# Nanobody designs against a Leuconostoc MmcQ-like protein

Target, the MmcQ-like protein from Leuconostoc: MVNQTVTKRIKHFQDFGNSLAHAKAYFRDDWKIIYFDLSGKMFGLLSPTASETSIITLKGDPESNVALREIYSDITAGYYANKKHWNTIKLSTSELSDQEIEKMITHSYKLVYENLPLYVRKAFAASD

Starting nanobody, numbered sequentially along the chain: EVQLVESGGGLVQAGGSLRLSCVASGINARLKHMAWYRQPPGNERDWVATIYGSKTYYADSVKGRFTVSRDNAKNTLYLQMNSLEPEDTATYYCWDIMRDIWGQGTLVTVSS

All structures and binding effects described here were predicted by computation, and none was measured.

## CDR1 and CDR2 around target residues 18 to 22

The first design, H to G at position 33 in the binder's CDR1, was predicted to bind far less tightly than the starting nanobody. H33 had rested against L20 and A21 in a target loop and formed a hydrogen bond to the A21 backbone. With glycine, no reliable binding pose emerged. Removing the side chain probably took away both an anchor to the loop and the bulk that filled the space beside it. The starting sequence remained the current lead.

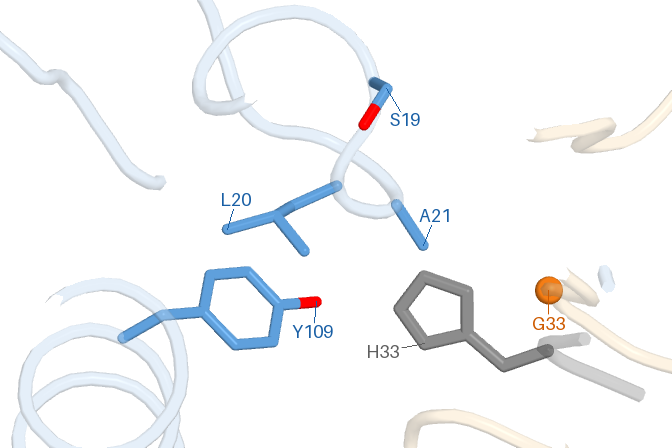
H to G at binder position 33, with the old side chain in gray, the new residue in orange and target S19, L20, A21 and Y109 in blue. Here and below, any dashes link polar atoms that lie close in one sampled model; some don't hold up in repeat predictions, and the text doesn't count them.

Introducing S to G at position 54 in CDR2 left the predicted affinity about unchanged. Neither the serine nor the glycine made a consistent contact with the target, which suggested that the serine side chain contributed little to binding. The replacement was not carried forward.

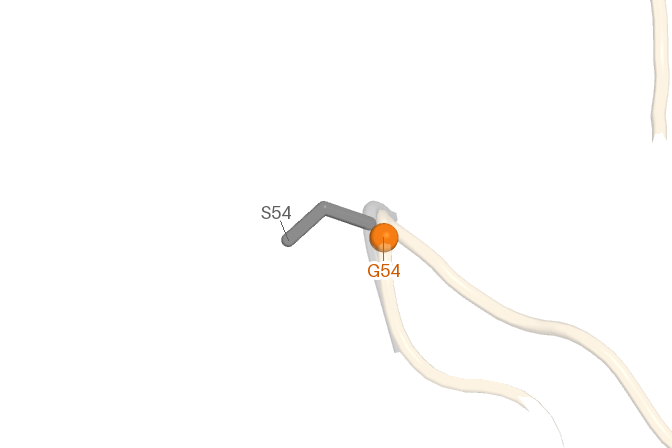
S to G at binder position 54, with no target residue near enough to be drawn.

After Y to R at position 52 in CDR2, the binder showed a loss in computed affinity relative to the current lead. Y52 had lain against target A21 and hydrogen bonded to the backbone of target H22, whereas the arginine design could not be placed with confidence. Arginine can also donate hydrogen bonds, but its flexible, charged chain may have been a poor substitute for a flat ring on this loop. Y52 was kept.

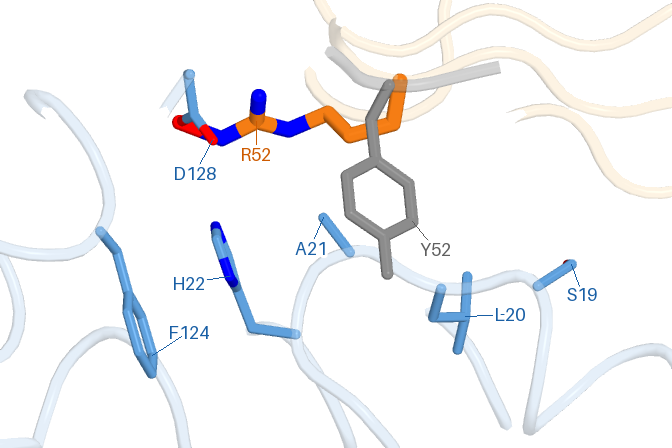
Y to R at binder position 52, with target S19, L20, A21, H22, F124 and D128.

The design with Y to R at position 57, also in CDR2, was predicted to bind much less tightly than the current lead. Y57 had covered target N18 and S19, at the end of the helix leading into the loop. No dependable pose was found with arginine, so its contacts could not be read. These neutral, polar target residues offered no complementary side-chain charge, and they may have been better suited to a ring. The replacement was dropped.

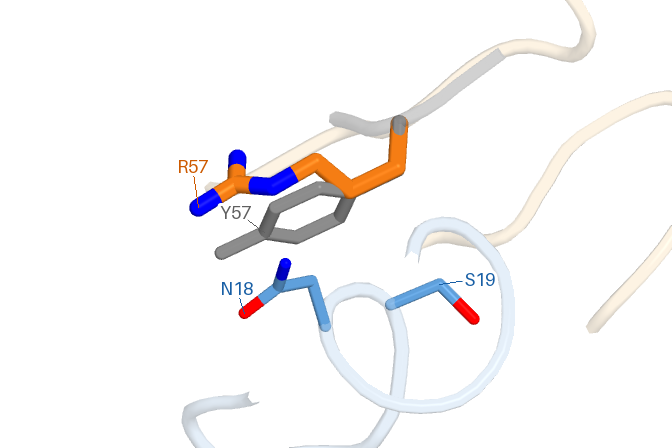
Y to R at binder position 57, with target N18 and S19.

Introducing Y to M at position 52 sharply decreased the predicted affinity, and the lead stayed as it was. The modelling gave no trustworthy arrangement of the complex. Methionine is hydrophobic, but it has neither the ring that had met target A21 nor the hydroxyl that could bond to the target's H22 backbone. Hydrophobic character alone appeared insufficient here.

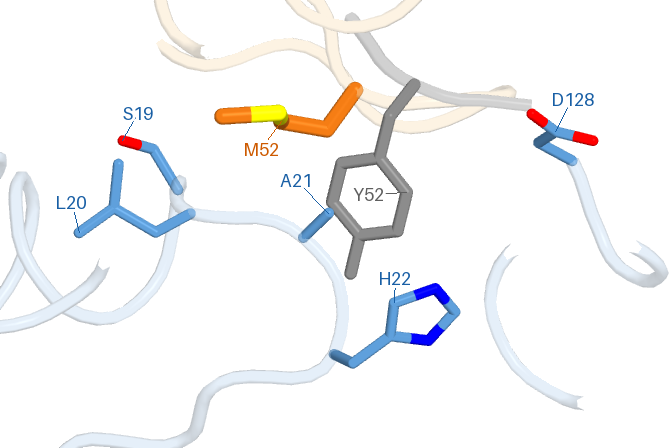
Y to M at binder position 52, with target S19, L20, A21, H22 and D128.

After Y to E at position 52, the binder showed a large loss in modelled affinity relative to the current lead. Again the binding pose was uncertain. Glutamate removed the aromatic surface used against target A21 and may have brought a negative charge near target D128. Since positive and neutral replacements had also lost ground, the missing tyrosine was a simpler shared explanation than charge. Y52 stayed.

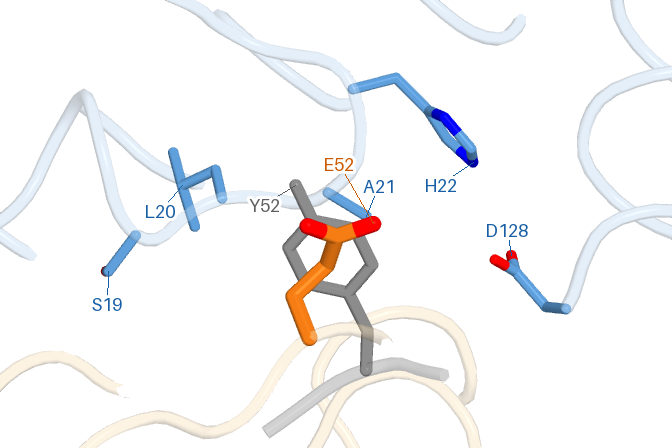
Y to E at binder position 52, with target S19, L20, A21, H22 and D128.

## The target helices facing CDR3 and CDR2

The design with M to I at position 98 in CDR3 was predicted to bind far more weakly than the current lead. M98 had packed against Y109 and K110 on a target helix, and the isoleucine design had no well-defined pose. The two side chains are similar in size and both hydrophobic, so shape was the likely cause: methionine is unbranched and flexible, while isoleucine branches next to the backbone and has less reach. M98 was retained.

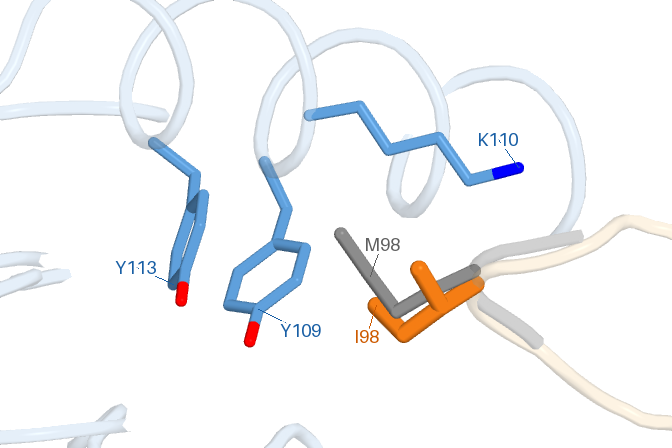
M to I at binder position 98, with target Y109, K110 and Y113.

Introducing Y to H at position 57 increased the predicted affinity. Histidine preserved the packing that tyrosine had made with target N18 and S19 and added a hydrogen bond to the N18 backbone. Nearby, binder T50 gained a hydrogen bond to target S19. Backbone carbonyls at the end of a helix are often free to accept hydrogen bonds, and a compact polar ring may have suited them better than the longer tyrosine or arginine. This design became the current lead, and H57 was carried forward.

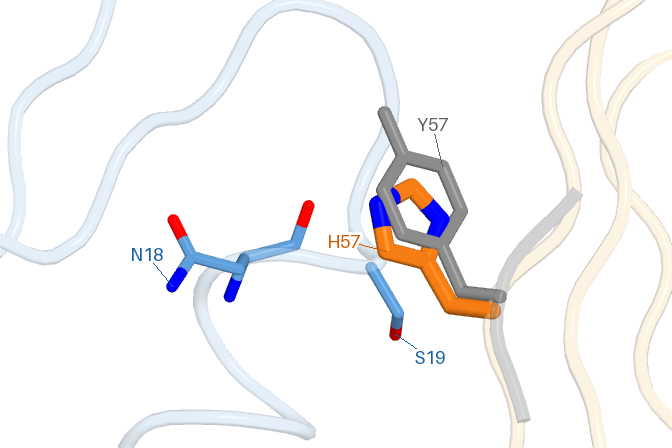
Y to H at binder position 57, with target N18 and S19.

After W to Y at position 95 in CDR3, the binder showed a loss in computed affinity relative to the new lead. W95 had sat against target K103 and T106, whereas tyrosine only grazed target K110. The hydrogen bond from binder Y37 to target E102 disappeared too, as did the salt bridge from binder D100 to target K103. The larger tryptophan ring probably helped seat the binder on this helix so that its polar neighbours could reach their partners. W95 was kept.

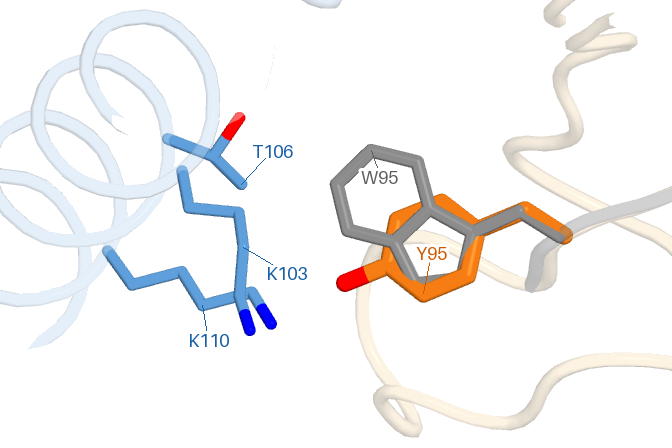
W to Y at binder position 95, with target K103, T106 and K110.

The design with T to V at position 50 in CDR2 was predicted to bind far less tightly than the current lead. T50 had both touched target S19 and hydrogen bonded to it, and with valine the binder could not be positioned reliably. Valine has nearly the shape of threonine but carries a methyl in place of the hydroxyl, which pointed to that hydroxyl as the important feature opposite the serine. The lead was unchanged.

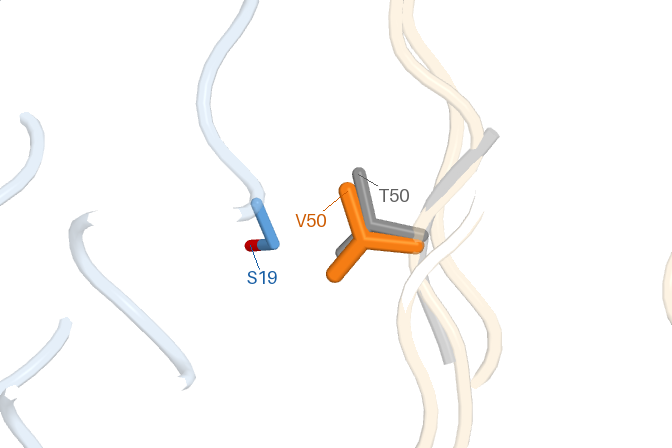
T to V at binder position 50, with the variant laid onto the earlier design's pose beside target S19.

Introducing M to E at position 98 greatly decreased the predicted affinity. In the current lead, M98 lay against target Y109, K110 and Y113, while the glutamate design yielded no convincing complex. Although a nearby lysine might seem to invite an acid, the tyrosine rings and the hydrocarbon stem of that lysine probably formed a largely nonpolar patch, where a charge would be costly to bury. The replacement was discarded.

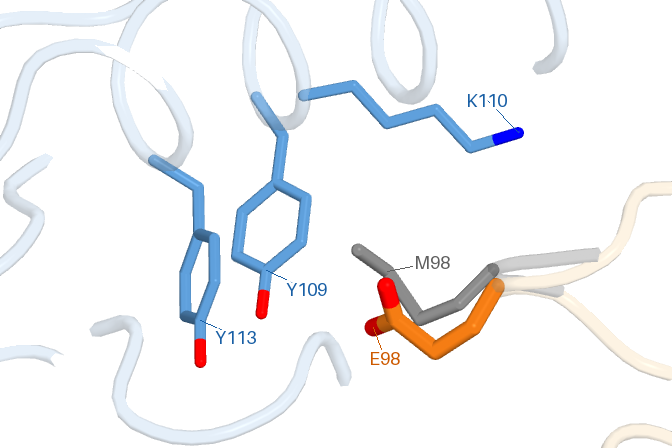
M to E at binder position 98, with target Y109, K110 and Y113.

## The target loop and its neighbouring helix end

After Y to F at position 52, the binder showed a large loss in predicted affinity relative to the current lead. In that lead Y52 contacted target L20 and A21, whereas phenylalanine contacted target A21, H22 and D128. The only chemical difference was the hydroxyl, which may have helped set the position of the ring. The contacts did not fully explain so large a loss, because the starting design's hydrogen bond to target H22 was already absent from the lead. Y52 was retained.

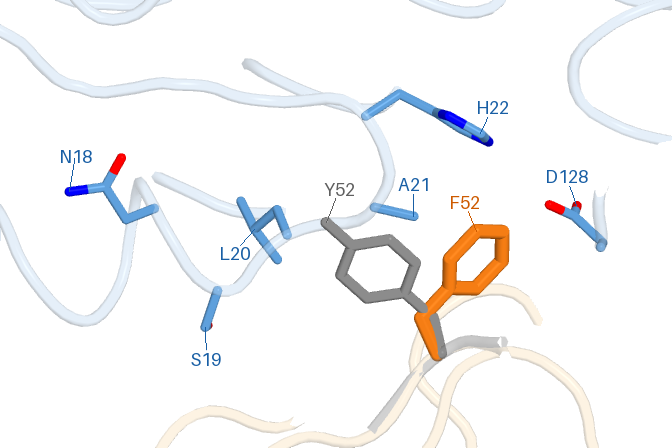
Y to F at binder position 52, with target N18, S19, L20, A21, H22 and D128.

The design with H to Q at position 33 was predicted to bind far more tightly than the current lead. H33 had touched target L20, A21 and Y109 and hydrogen bonded to the A21 backbone. Glutamine gave up the L20 contact but kept the rest, and it added a hydrogen bond to target Y109. Its flexible amide, which can both donate and accept hydrogen bonds, apparently bridged the target's loop and helix better than the histidine ring. This design, carrying Q33 and H57, became the current lead.

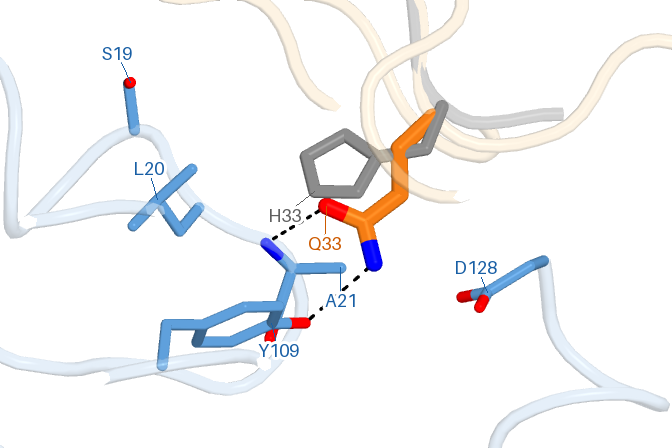
H to Q at binder position 33, with target S19, L20, A21, Y109 and D128.

Introducing H to I at position 57 decreased the computed affinity. H57 had touched target S19 and hydrogen bonded to the backbone of target N18. Isoleucine packed against target D15, N18 and S19 but made no such bond. Elsewhere, binder Y37 gained packing with target E102, binder Y52 reached target H22, and binder K55 bonded to the target's N18 backbone, while binder M98 lost touch with target Y113. The added contacts seemingly did not make up for those lost, and the polar helix end may have been a poor match for an aliphatic side chain. H57 stayed.

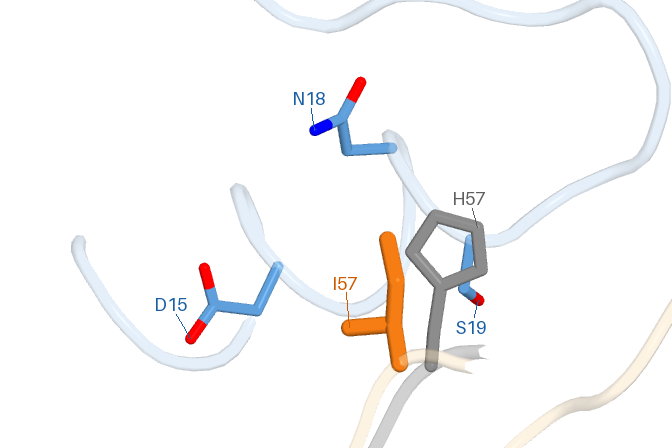
H to I at binder position 57, with target D15, N18 and S19.

After T to G at position 56 in CDR2, the binder showed a gain in predicted affinity over the current lead. Neither residue held a lasting contact with the target, so direct contacts did not explain the result. Glycine allows backbone angles that threonine disfavors, and it may have eased the shape of CDR2 next to binder H57. G56 was carried forward with Q33 and H57 in the new lead.

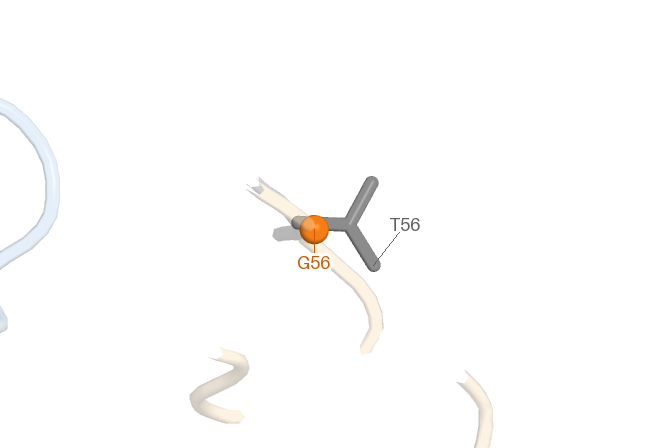
T to G at binder position 56, with no target residue near enough to be drawn.

The design with Q to V at position 33 was predicted to bind much more weakly than the current lead. Q33 had packed against target A21 and Y109 and hydrogen bonded to both, whereas valine left the binding pose unresolved. Its short, nonpolar side chain could form neither bond and probably could not span the gap between loop and helix. Together with the glycine design, this suggested that the position needed both reach and a polar tip. Q33 was kept.

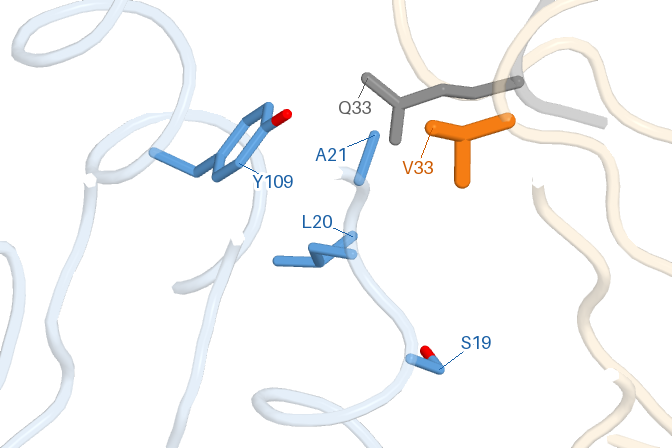
Q to V at binder position 33, with target S19, L20, A21 and Y109.

## The whole interface

The best design overall combined H to Q at position 33, T to G at position 56 and Y to H at position 57. It was predicted to bind far more tightly than the starting nanobody, and its interface was modelled with confidence.

Final nanobody sequence: EVQLVESGGGLVQAGGSLRLSCVASGINARLKQMAWYRQPPGNERDWVATIYGSKGHYADSVKGRFTVSRDNAKNTLYLQMNSLEPEDTATYYCWDIMRDIWGQGTLVTVSS

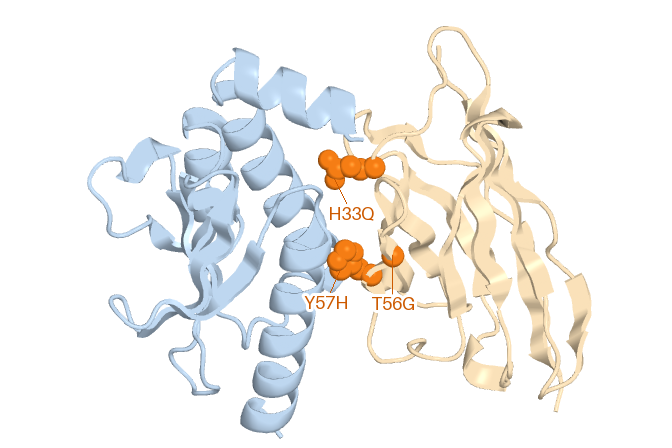
The whole final complex, with the target in pale blue, the binder in pale orange and the side chains that differ from the start as orange spheres.

The binder's framework supplied a substantial part of this interface. Binder W47 lay against target H12, D15, F16 and S19, binder Y37 hydrogen bonded to target E102, and binder E44 and R45 touched target S97 and Q99, respectively. Salt bridges joined binder D60 to target K11 and binder K63 to target D15, although each of these binder residues also sat near a like charge. In CDR3, I97 touched target L20 and bonded through its backbone to target K110, and binder D100 paired with target K103. None of these positions was varied, so their preferences remained untested.

Around the target's loop and the helix end before it, the predictions favored neutral side chains able to hydrogen bond. These were glutamine at binder position 33 to link target A21 and Y109, threonine at 50 to pair with target S19, and tyrosine at 52 to cover target L20 and A21. Histidine was favored at 57, though in the final model it only packed against target S19, so its earlier bond to target N18 may not have been its whole advantage. Glycine was favored at 56 without any steady contact, and made little difference at 54. Along the helix facing CDR3, the predictions favored the broad ring of tryptophan at binder position 95 against target T106, and flexible, nonpolar methionine at 98 against target Y109, K110 and Y113.

The predictions argued against charged replacements such as arginine at binder positions 52 or 57 and glutamate at 52 or 98. They also disfavored giving up the polar group at 33, 50, 52 or 57, shrinking the ring at 95, or branching the side chain at 98, even where the replacement looked conservative.